Redesigning an antibody Fv against a regulatory protein

The target is a regulatory protein, or possibly one domain of it: MELKVKEVIKAKGFTMQQVADMLGITRDTLTRNINGNPTIETLEKIAKALGTSVSDLLDEEKPELEDKNTITCPVCHTKFKMER

The starting Fv, with each chain numbered sequentially (heavy-chain residues prefixed H:, light-chain residues L:, target residues unprefixed), is: VH: EVQLVESGGGLVQPGGSLRLSCAASGFTFSSSIMHWVRQAPGKGLEWVAYIMVQYGVPYYADSVKGRFTISADTSKNTAYLQMNSLRAEDTAVYYCARQGEYSSRRHRALDYWGQGTLVTVSS VL: DIQMTQSPSSLSASVGDRVTITCRASQSTDNGLAWYQQKPGKAPKLLIYSDSRLQSGVPSRFSGSRSGTDFTLTISSLQPEDFATYYCQQMDDDSRVTFGQGTKVEIK

A model of the two together, with the target as the first chain:
């Protein structure tokens, strides 16, 4: 599991200094947190300040794409393609 | 429609104080980032300060640190610039401006500006 | 801090000309750059944000681009209403905001 905290900060349009100030910590402390192994509690505080979830701060595998836009009938198990 | 209206400019002596106001409408002020930018007569644009309104966190240009204070009152949808220890080089038109967003993402540009208010510091 | 060096300081052009204005950042950055137009006695108006994105209501003859530390504003065919002063602007990771010195575009 890898962290993408700096990427999310940038995607939200914040600076590192802004986020540090929102958390009441130094920029150096924030840098250490995002480059190291922060606790879940620390990640929750960062996510709250950014208006996002802890899962958004973590690298995650993409879901399997082959089933996008399909549904399975619960009775007949037939797959339907949804048009969108 | 986004509107920003500055007020409070005028003539003041060196060492004096003045408070500028920026009345905002047409957007959610409480989550905004508000800037002050000034322009001396015949000169270019100079950033002065901004505040992240939601957090009350201000930032200042080095030329005004310790003399100017930016603040915001969400109950009045108004940003302020308290200017103390004024100097002749602070003479300028002062604009307030809003930092913009695109697709729910802040960008680093100022998308709406007020009309400006003139501050003259002279004996 | 990142300094923005804008050039030229002024230029003369005719209606219909292609105009190019450059800002150079003093160091590499992936922060988006903005361009503003200002007419005498008026507030600046945002033209371009995030290097190349056109602000709503801005004519498509305006465009912006980036190459390394060089940022360019281009007006593909100058119109009478485009005679103004243009500024670039960036905001760095230390939360400091910097404008270029400005470029005055005048009638030739």
């Amino acid at each position: 599991m890898e962290l993408k905290v700096k990427e999310v900060i940038k995607a939200k349009g914040f600076t590192m200094q802004q986020v540090a100030d929102m958390l009441g910590i130094t920029r150096d402390t924030l840098t250490r947190n995002i480059n190291g192994n922060p606790t879940i509690e620390t990640l929750e505080k960062i996510a709250k300040a950014l208006g996002t979830s802890v899962s958004d701060l973590l690298d995650e595998e993409k879901p399997e794409l082959e089933d996008k836009n399909t549904i399975t009938c619960p009775v007949c198990h037939t797959k339907f393609k949804m048009e969108r | 429609e986004v509107q920003l209206v500055e007020s409070g400019g005028g003539l003041v002596q060196p060492g004096g104080s003045l408070r500028l106001s920026c009345a905002a409408s047409g957007f959610t002020f409480s989550s905004s980032i508000m800037h002050w930018v000034r322009q001396a007569p015949g000169k270019g644009l100079e950033w002065v300060a901004y505040i992240m309104v939601q957090y009350g966190v201000p930032y200042y240009a080095d030329s005004v640190k310790g003399r100017f204070t930016i603040s915001a009152d969400t109950s009045k949808n108004t940003a302020y610039l308290q200017m103390n220890s004024l100097r002749a080089e602070d003479t300028a038109v002062y604009y307030c401006a809003r930092q913009g967003e695109y697709s729910s993402r802040r960008h680093r540009a100022l998308d709406y500006w007020g009309q400006g208010t003139l501050v003259t510091v002279s004996s | 801090d990142i300094q923005m060096t804008q050039s030229p300081s002024s230029l003369s052009a005719s209606v219909g000309d292609r105009v190019t204005i450059t800002c150079r950042a003093s160091q590499s950055t992936d922060n988006g750059l903005a361009w503003y137009q200002q007419k005498p006695g008026k507030a600046p108006k945002l033209l371009i944000y995030s290097d190349s994105r056109l602000q709503s209501g801005v004519p498509s003859r305006f465009s912006g681009s980036r190459s390394g530390t060089d940022f360019t504003l281009t007006i593909s065919s100058l119109q009478p209403e485009d005679f103004a002063t243009y500024y670039c602007q960036q905001m760095d990771d230390d939360s400091r905001v910097t404008f270029g010195q400005g470029t005055k575009v005048e009638i030739k």

Every structure and effect described here is a computed prediction, not a measurement.

Round 1. Do serine in place of H:His107, leucine in place of L:Met91 and alanine in place of L:Ser95 make the binder less effective?

Result: No, it is predicted to be far more effective, and it becomes the template, the best design so far, on which further replacements are tried. In CDR-L3, L:Ser95 hydrogen-bonds to Thr15, whereas alanine rests against Gln17. Leucine grazes Thr15 as well as Gln18, and position H:107 has no lasting contact before or after. Small and nonpolar may suit position L:95, but the three replacements share the credit.

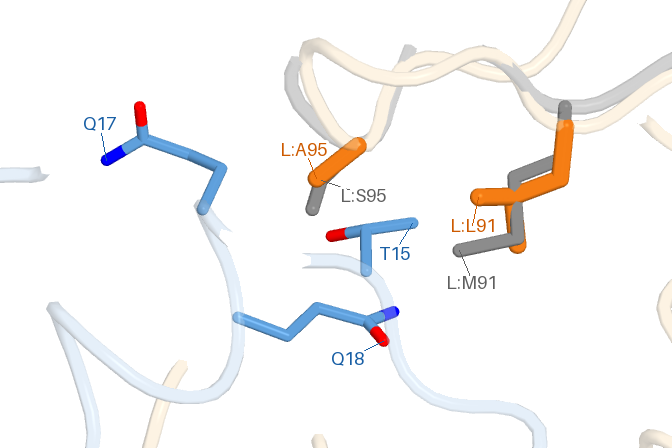
Alanine in place of L:Ser95 and leucine in place of L:Met91 near Thr15, Gln17 and Gln18, with old side chains (gray) overlaid on the new pose, new ones orange and target residues blue. Only one of the repeated predictions is pictured each time, with dashes for its possible hydrogen bonds; only those that persist from model to model count as bonds in the text.

Round 2. Suppose we put glycine in place of H:Tyr55 and glutamate in place of L:Asp92. Is that an upgrade?

Result: No, a large predicted downgrade. In the template, H:Tyr55 of CDR-H2 lies against Met22 and hydrogen-bonds to the Ala49 backbone, while L:Asp92 only brushes Thr15. The variant cannot be placed reliably, so losing the ring is a likely cause but an unconfirmed one.

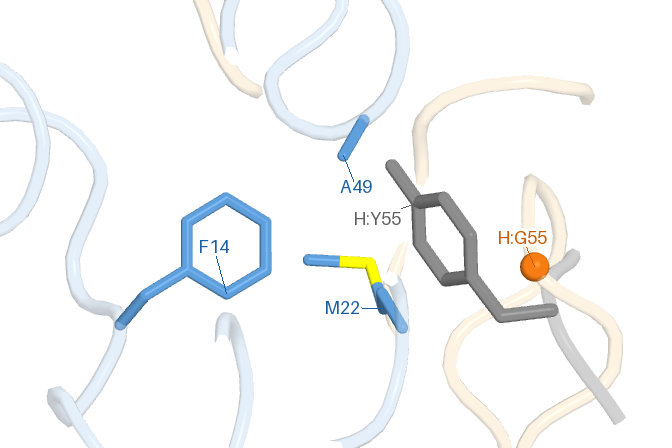
Glycine in place of H:Tyr55, with Phe14, Met22 and Ala49.

Round 3. With leucine in place of H:Glu101 and glycine in place of H:Ser103, does the binder hold on more firmly?

Result: Yes, more firmly in the prediction, and both join the template. Neither CDR-H3 position touches the target consistently, before or after, so the contacts do not explain the gain.

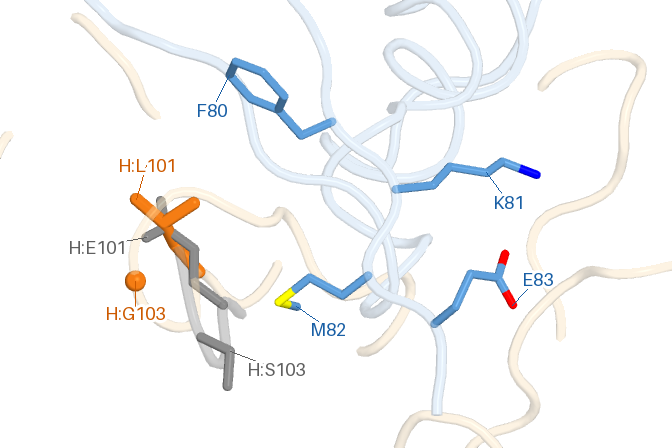
Leucine in place of H:Glu101 and glycine in place of H:Ser103, with Phe80, Lys81, Met82 and Glu83.

Round 4. Would tryptophan in place of L:Leu91 and glycine in place of L:Asp94 be a gain or a loss?

Result: A large predicted loss. Glycine gives up the salt bridge from L:Asp94 to Arg27, tryptophan only skims Gln18, and H:Val57 loses its contact with Asp21. The missing charge, the added bulk or both could be responsible.

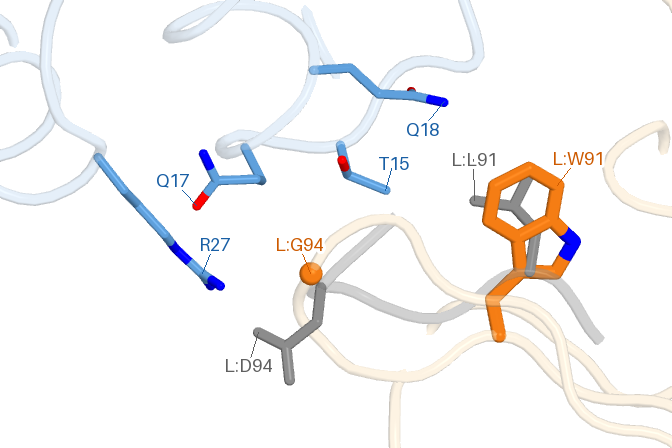
Tryptophan in place of L:Leu91 and glycine in place of L:Asp94, with Thr15, Gln17, Gln18 and Arg27.

Round 5. How would you label phenylalanine in place of H:Tyr59: gain, loss or neutral?

Result: Loss, by a wide computed margin. This CDR-H2 tyrosine lies against Gln18 and Asp21 and hydrogen-bonds to the latter. Phenylalanine lacks only the hydroxyl, yet no dependable pose emerges, which suggests that the bond to Asp21 is an anchor.

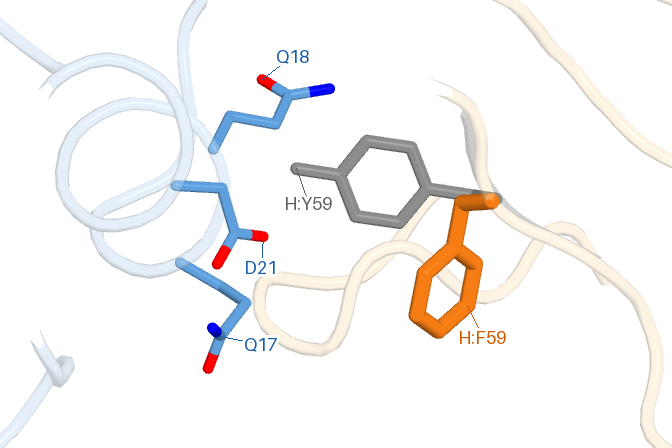
Phenylalanine in place of H:Tyr59, overlaid on the template's pose, with Gln17, Gln18 and Asp21.

Round 6. Do asparagine in place of H:Tyr59 and glycine in place of L:Ala95 render the binder less effective?

Result: Yes, far less effective as modelled. Asparagine keeps none of the tyrosine's contacts, probably because it is too short, and glycine retains only a glancing touch on Thr15 and Gln17. New packing by H:Tyr50 against Gln18, and by H:Arg108 and L:Leu91 against Thr15, does not compensate.

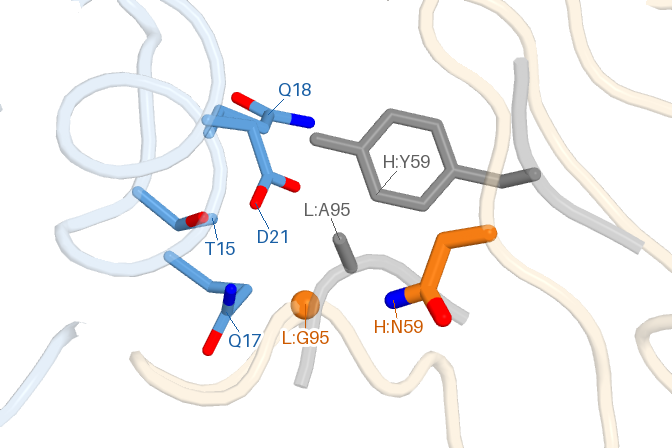
Asparagine in place of H:Tyr59 and glycine in place of L:Ala95, with Thr15, Gln17, Gln18 and Asp21.

Round 7. Suppose leucine stands in place of H:Arg106. Would that be an upgrade?

Result: Yes, a predicted upgrade, carried into the template. Like arginine, this CDR-H3 leucine covers Gly13 and Phe14 and makes a backbone-to-backbone hydrogen bond with Lys12. Its neighbour H:Arg105 now also leans on Lys12. A compact hydrophobic side chain plausibly suits the Phe14 patch better than a long, charged one.

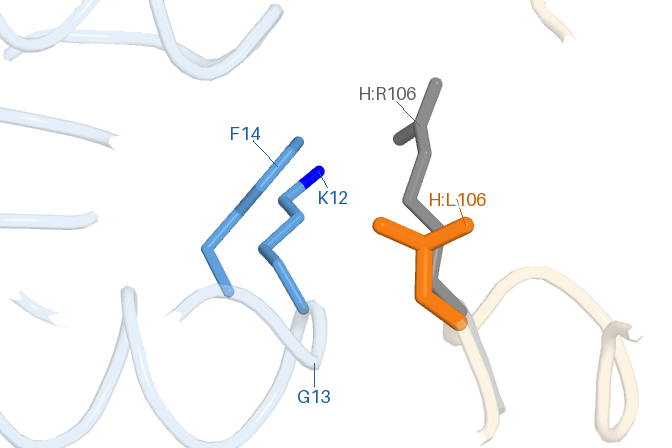
Leucine in place of H:Arg106, with Lys12, Gly13 and Phe14.

Round 8. Given lysine in place of L:Asp93 and proline in place of L:Ala95, would the binder grip more firmly?

Result: No, the predicted grip is weaker. The backbone hydrogen bond linking L:Asp93 and Arg27 disappears, although proline meets both Gln17 and Gln18. A positive charge near Arg27 may be unwelcome, or proline may constrain the loop.

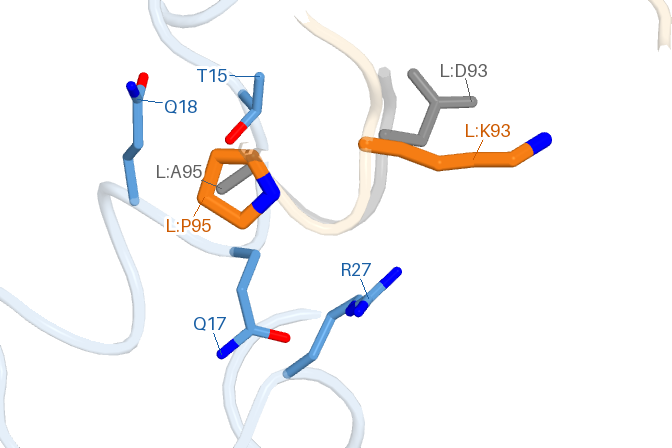
Lysine in place of L:Asp93 and proline in place of L:Ala95, with Thr15, Gln17, Gln18 and Arg27.

Round 9. Is tyrosine in place of H:Arg105 a gain or a loss?

Result: A large computed loss. The CDR-H3 arginine sits against Ala11 and Lys12, which tyrosine scarcely reaches. A flexible chain may follow this helix surface better than a rigid ring.

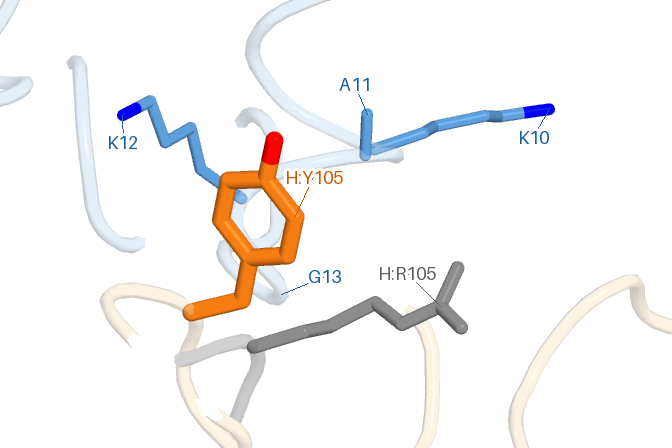
Tyrosine in place of H:Arg105, with Lys10, Ala11, Lys12 and Gly13.

Round 10. Does serine in place of L:Thr29 count as gain, loss or neutral?

Result: Neutral, or nearly so, in the prediction, and the template keeps threonine. Neither residue at this CDR-L1 position steadily engages the target, so losing a methyl group probably matters little.

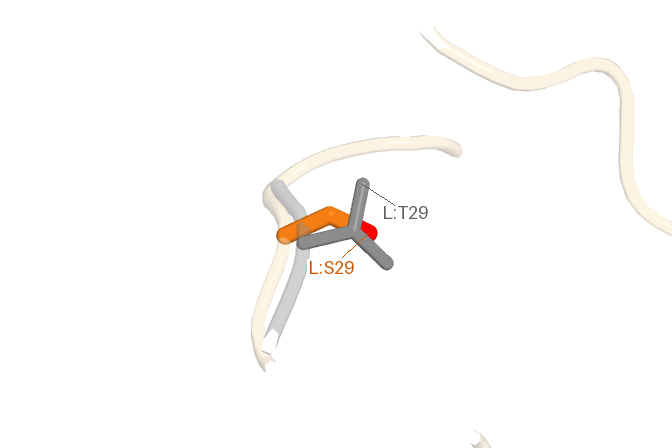
Serine in place of L:Thr29, with no target residue near enough to draw.

Round 11. Do proline in place of H:Gly100, glycine in place of H:Leu106 and phenylalanine in place of L:Asn31 make the binder less effective?

Result: Yes, it is predicted to be less effective. The pose shifts. The new phenylalanine reaches Phe14 and Thr15, H:Leu101 and H:Tyr102 meet Phe14, and H:Tyr102 takes over the Ala49 backbone bond from H:Tyr55. However, position H:106 loses its contacts, H:Arg105 leaves Lys12, and H:Arg108 loses a hydrogen bond to the Phe14 backbone. Position H:100 still makes no regular contact. The new arrangement apparently does not repay what it displaces.

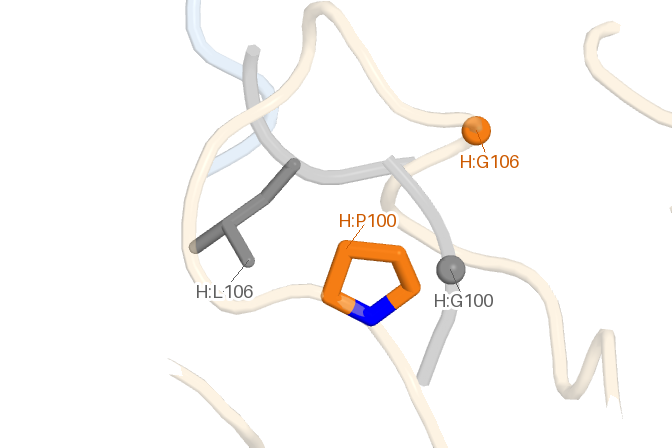
Proline in place of H:Gly100 and glycine in place of H:Leu106, with the old binder overlaid on the new pose and no target residue near enough to draw.

Round 12. Suppose we put phenylalanine in place of H:Tyr55 and asparagine in place of H:Gly56. Is that an upgrade?

Result: No, more of a wash in the prediction, so the template stands. Phenylalanine loses the hydrogen bond to Ala49 but still lies against Met22 and Ala49, and position H:56 remains without steady contact. Here the hydroxyl appears dispensable, unlike that of H:Tyr59.

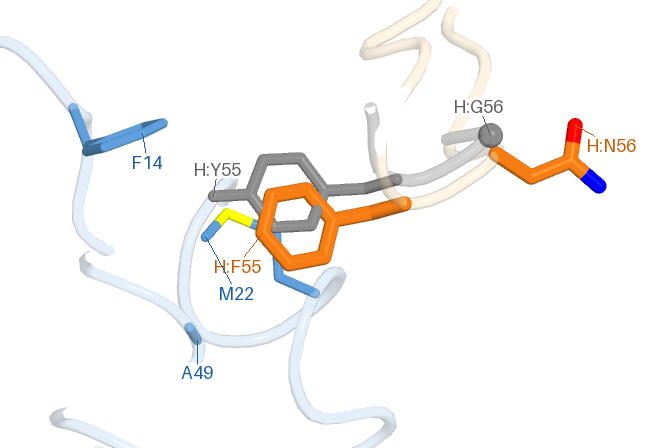
Phenylalanine in place of H:Tyr55 and asparagine in place of H:Gly56, with Phe14, Met22 and Ala49.

Round 13. With methionine in place of H:Tyr59, does the binder hold the target more firmly?

Result: No, far less firmly as modelled. Methionine only grazes Gln17 and Asp21, without the hydrogen bond, and H:Arg108 loses its bond to Phe14. Together with phenylalanine and asparagine, it suggests that this site needs both the ring's reach and the hydroxyl.

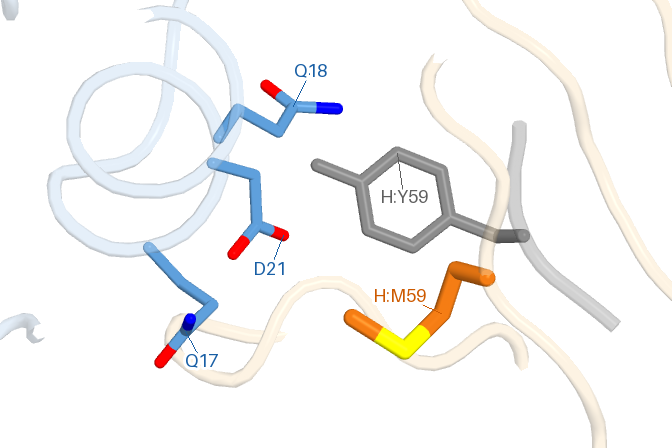
Methionine in place of H:Tyr59, with Gln17, Gln18 and Asp21.

Round 14. Would isoleucine in place of H:Tyr55 and threonine in place of H:Leu106 be a gain or a loss?

Result: A large predicted loss. The template residues cover Met22 and Ala49, and Gly13 and Phe14, respectively. Smaller, beta-branched side chains may cover these patches poorly, but the variant yields no trustworthy pose, and neither replacement can be blamed alone.

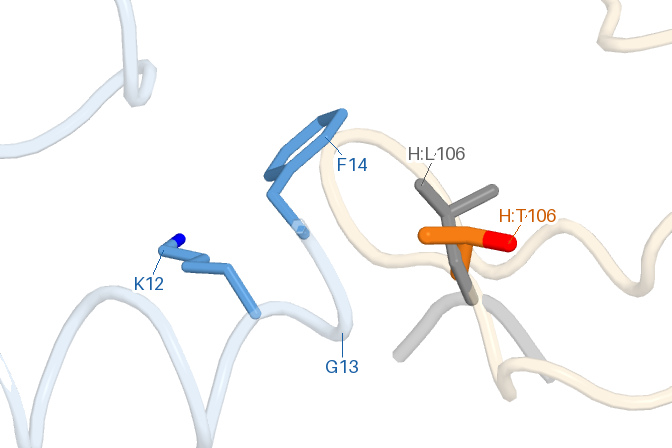
Threonine in place of H:Leu106, with Lys12, Gly13 and Phe14.

Round 15. Which label fits leucine in place of H:Ser31 with phenylalanine in place of both H:Tyr55 and L:Asn31: gain, loss or neutral?

Result: Loss, and predicted to be large. Position H:31 in CDR-H1 has no stable contact either way, L:Phe31 newly meets Thr15, and H:Phe55 keeps its packing without the hydrogen bond. Since H:Phe55 is tolerated in round 12, suspicion falls on the other two, though the contacts do not show why.

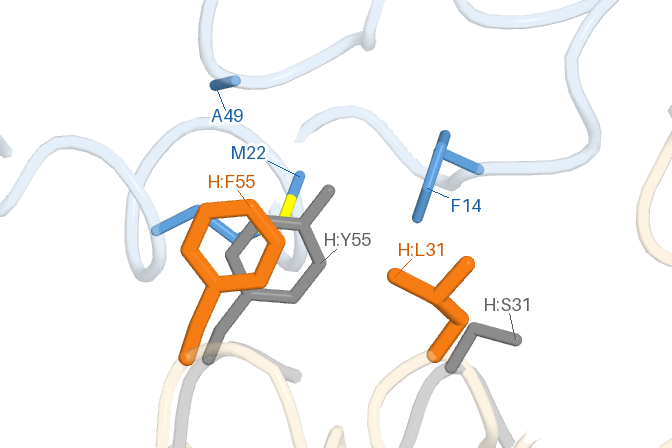
Phenylalanine in place of H:Tyr55 and leucine in place of H:Ser31, with Phe14, Met22 and Ala49.

Round 16. Does threonine in place of L:Leu91 render the binder less effective?

Result: Yes, far less effective in the prediction, with no reliable placement on the target. Leucine only brushes Thr15 and Gln18, too little to explain the drop. It may instead support the shape of CDR-L3.

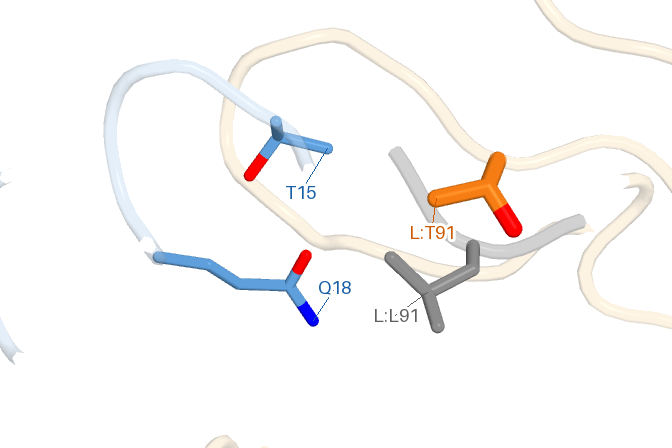
Threonine in place of L:Leu91, with Thr15 and Gln18.

The best design overall is the template from round 7, carrying H:Leu101, H:Gly103, H:Leu106, H:Ser107, L:Leu91 and L:Ala95. Its interface is confidently modelled, and it is predicted to bind far better than the start.

Its sequence is: VH: EVQLVESGGGLVQPGGSLRLSCAASGFTFSSSIMHWVRQAPGKGLEWVAYIMVQYGVPYYADSVKGRFTISADTSKNTAYLQMNSLRAEDTAVYYCARQGLYGSRLSRALDYWGQGTLVTVSS VL: DIQMTQSPSSLSASVGDRVTITCRASQSTDNGLAWYQQKPGKAPKLLIYSDSRLQSGVPSRFSGSRSGTDFTLTISSLQPEDFATYYCQQLDDDARVTFGQGTKVEIK

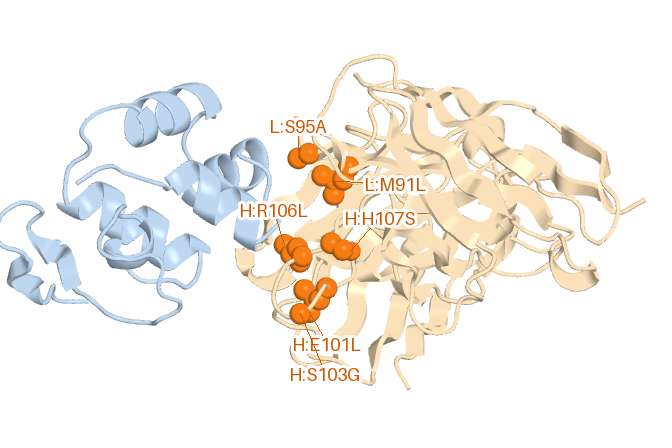
The final complex, with the target pale blue, the binder pale orange and side chains that differ from the start as orange spheres.

The predictions favor a binder that covers the target from Lys10 to Arg27 and reaches Ala49. In CDR-H2, they favor tyrosine at H:59, bonded to Asp21, and an aromatic ring at H:55 against Met22 and Ala49. In CDR-H3, they favor arginine at H:105 along Ala11 and Lys12, and leucine at H:106 over Gly13 and Phe14. In CDR-L3, they favor leucine at L:91 and, on evidence from combined replacements, alanine at L:95 and aspartates at L:93 and L:94 facing Arg27. H:Tyr50, H:Met52, H:Val57, H:Arg108 and the salt bridge from L:Asp30 to Lys10 complete the modelled interface, though none is varied.

The predictions argue most clearly against replacing H:Tyr59, even with phenylalanine, and against tyrosine at H:105 or threonine at L:91. Less directly, they discourage losing the ring at H:55, shrinking H:Leu106, removing the acids near Arg27, and placing tryptophan at L:91 or phenylalanine at L:31.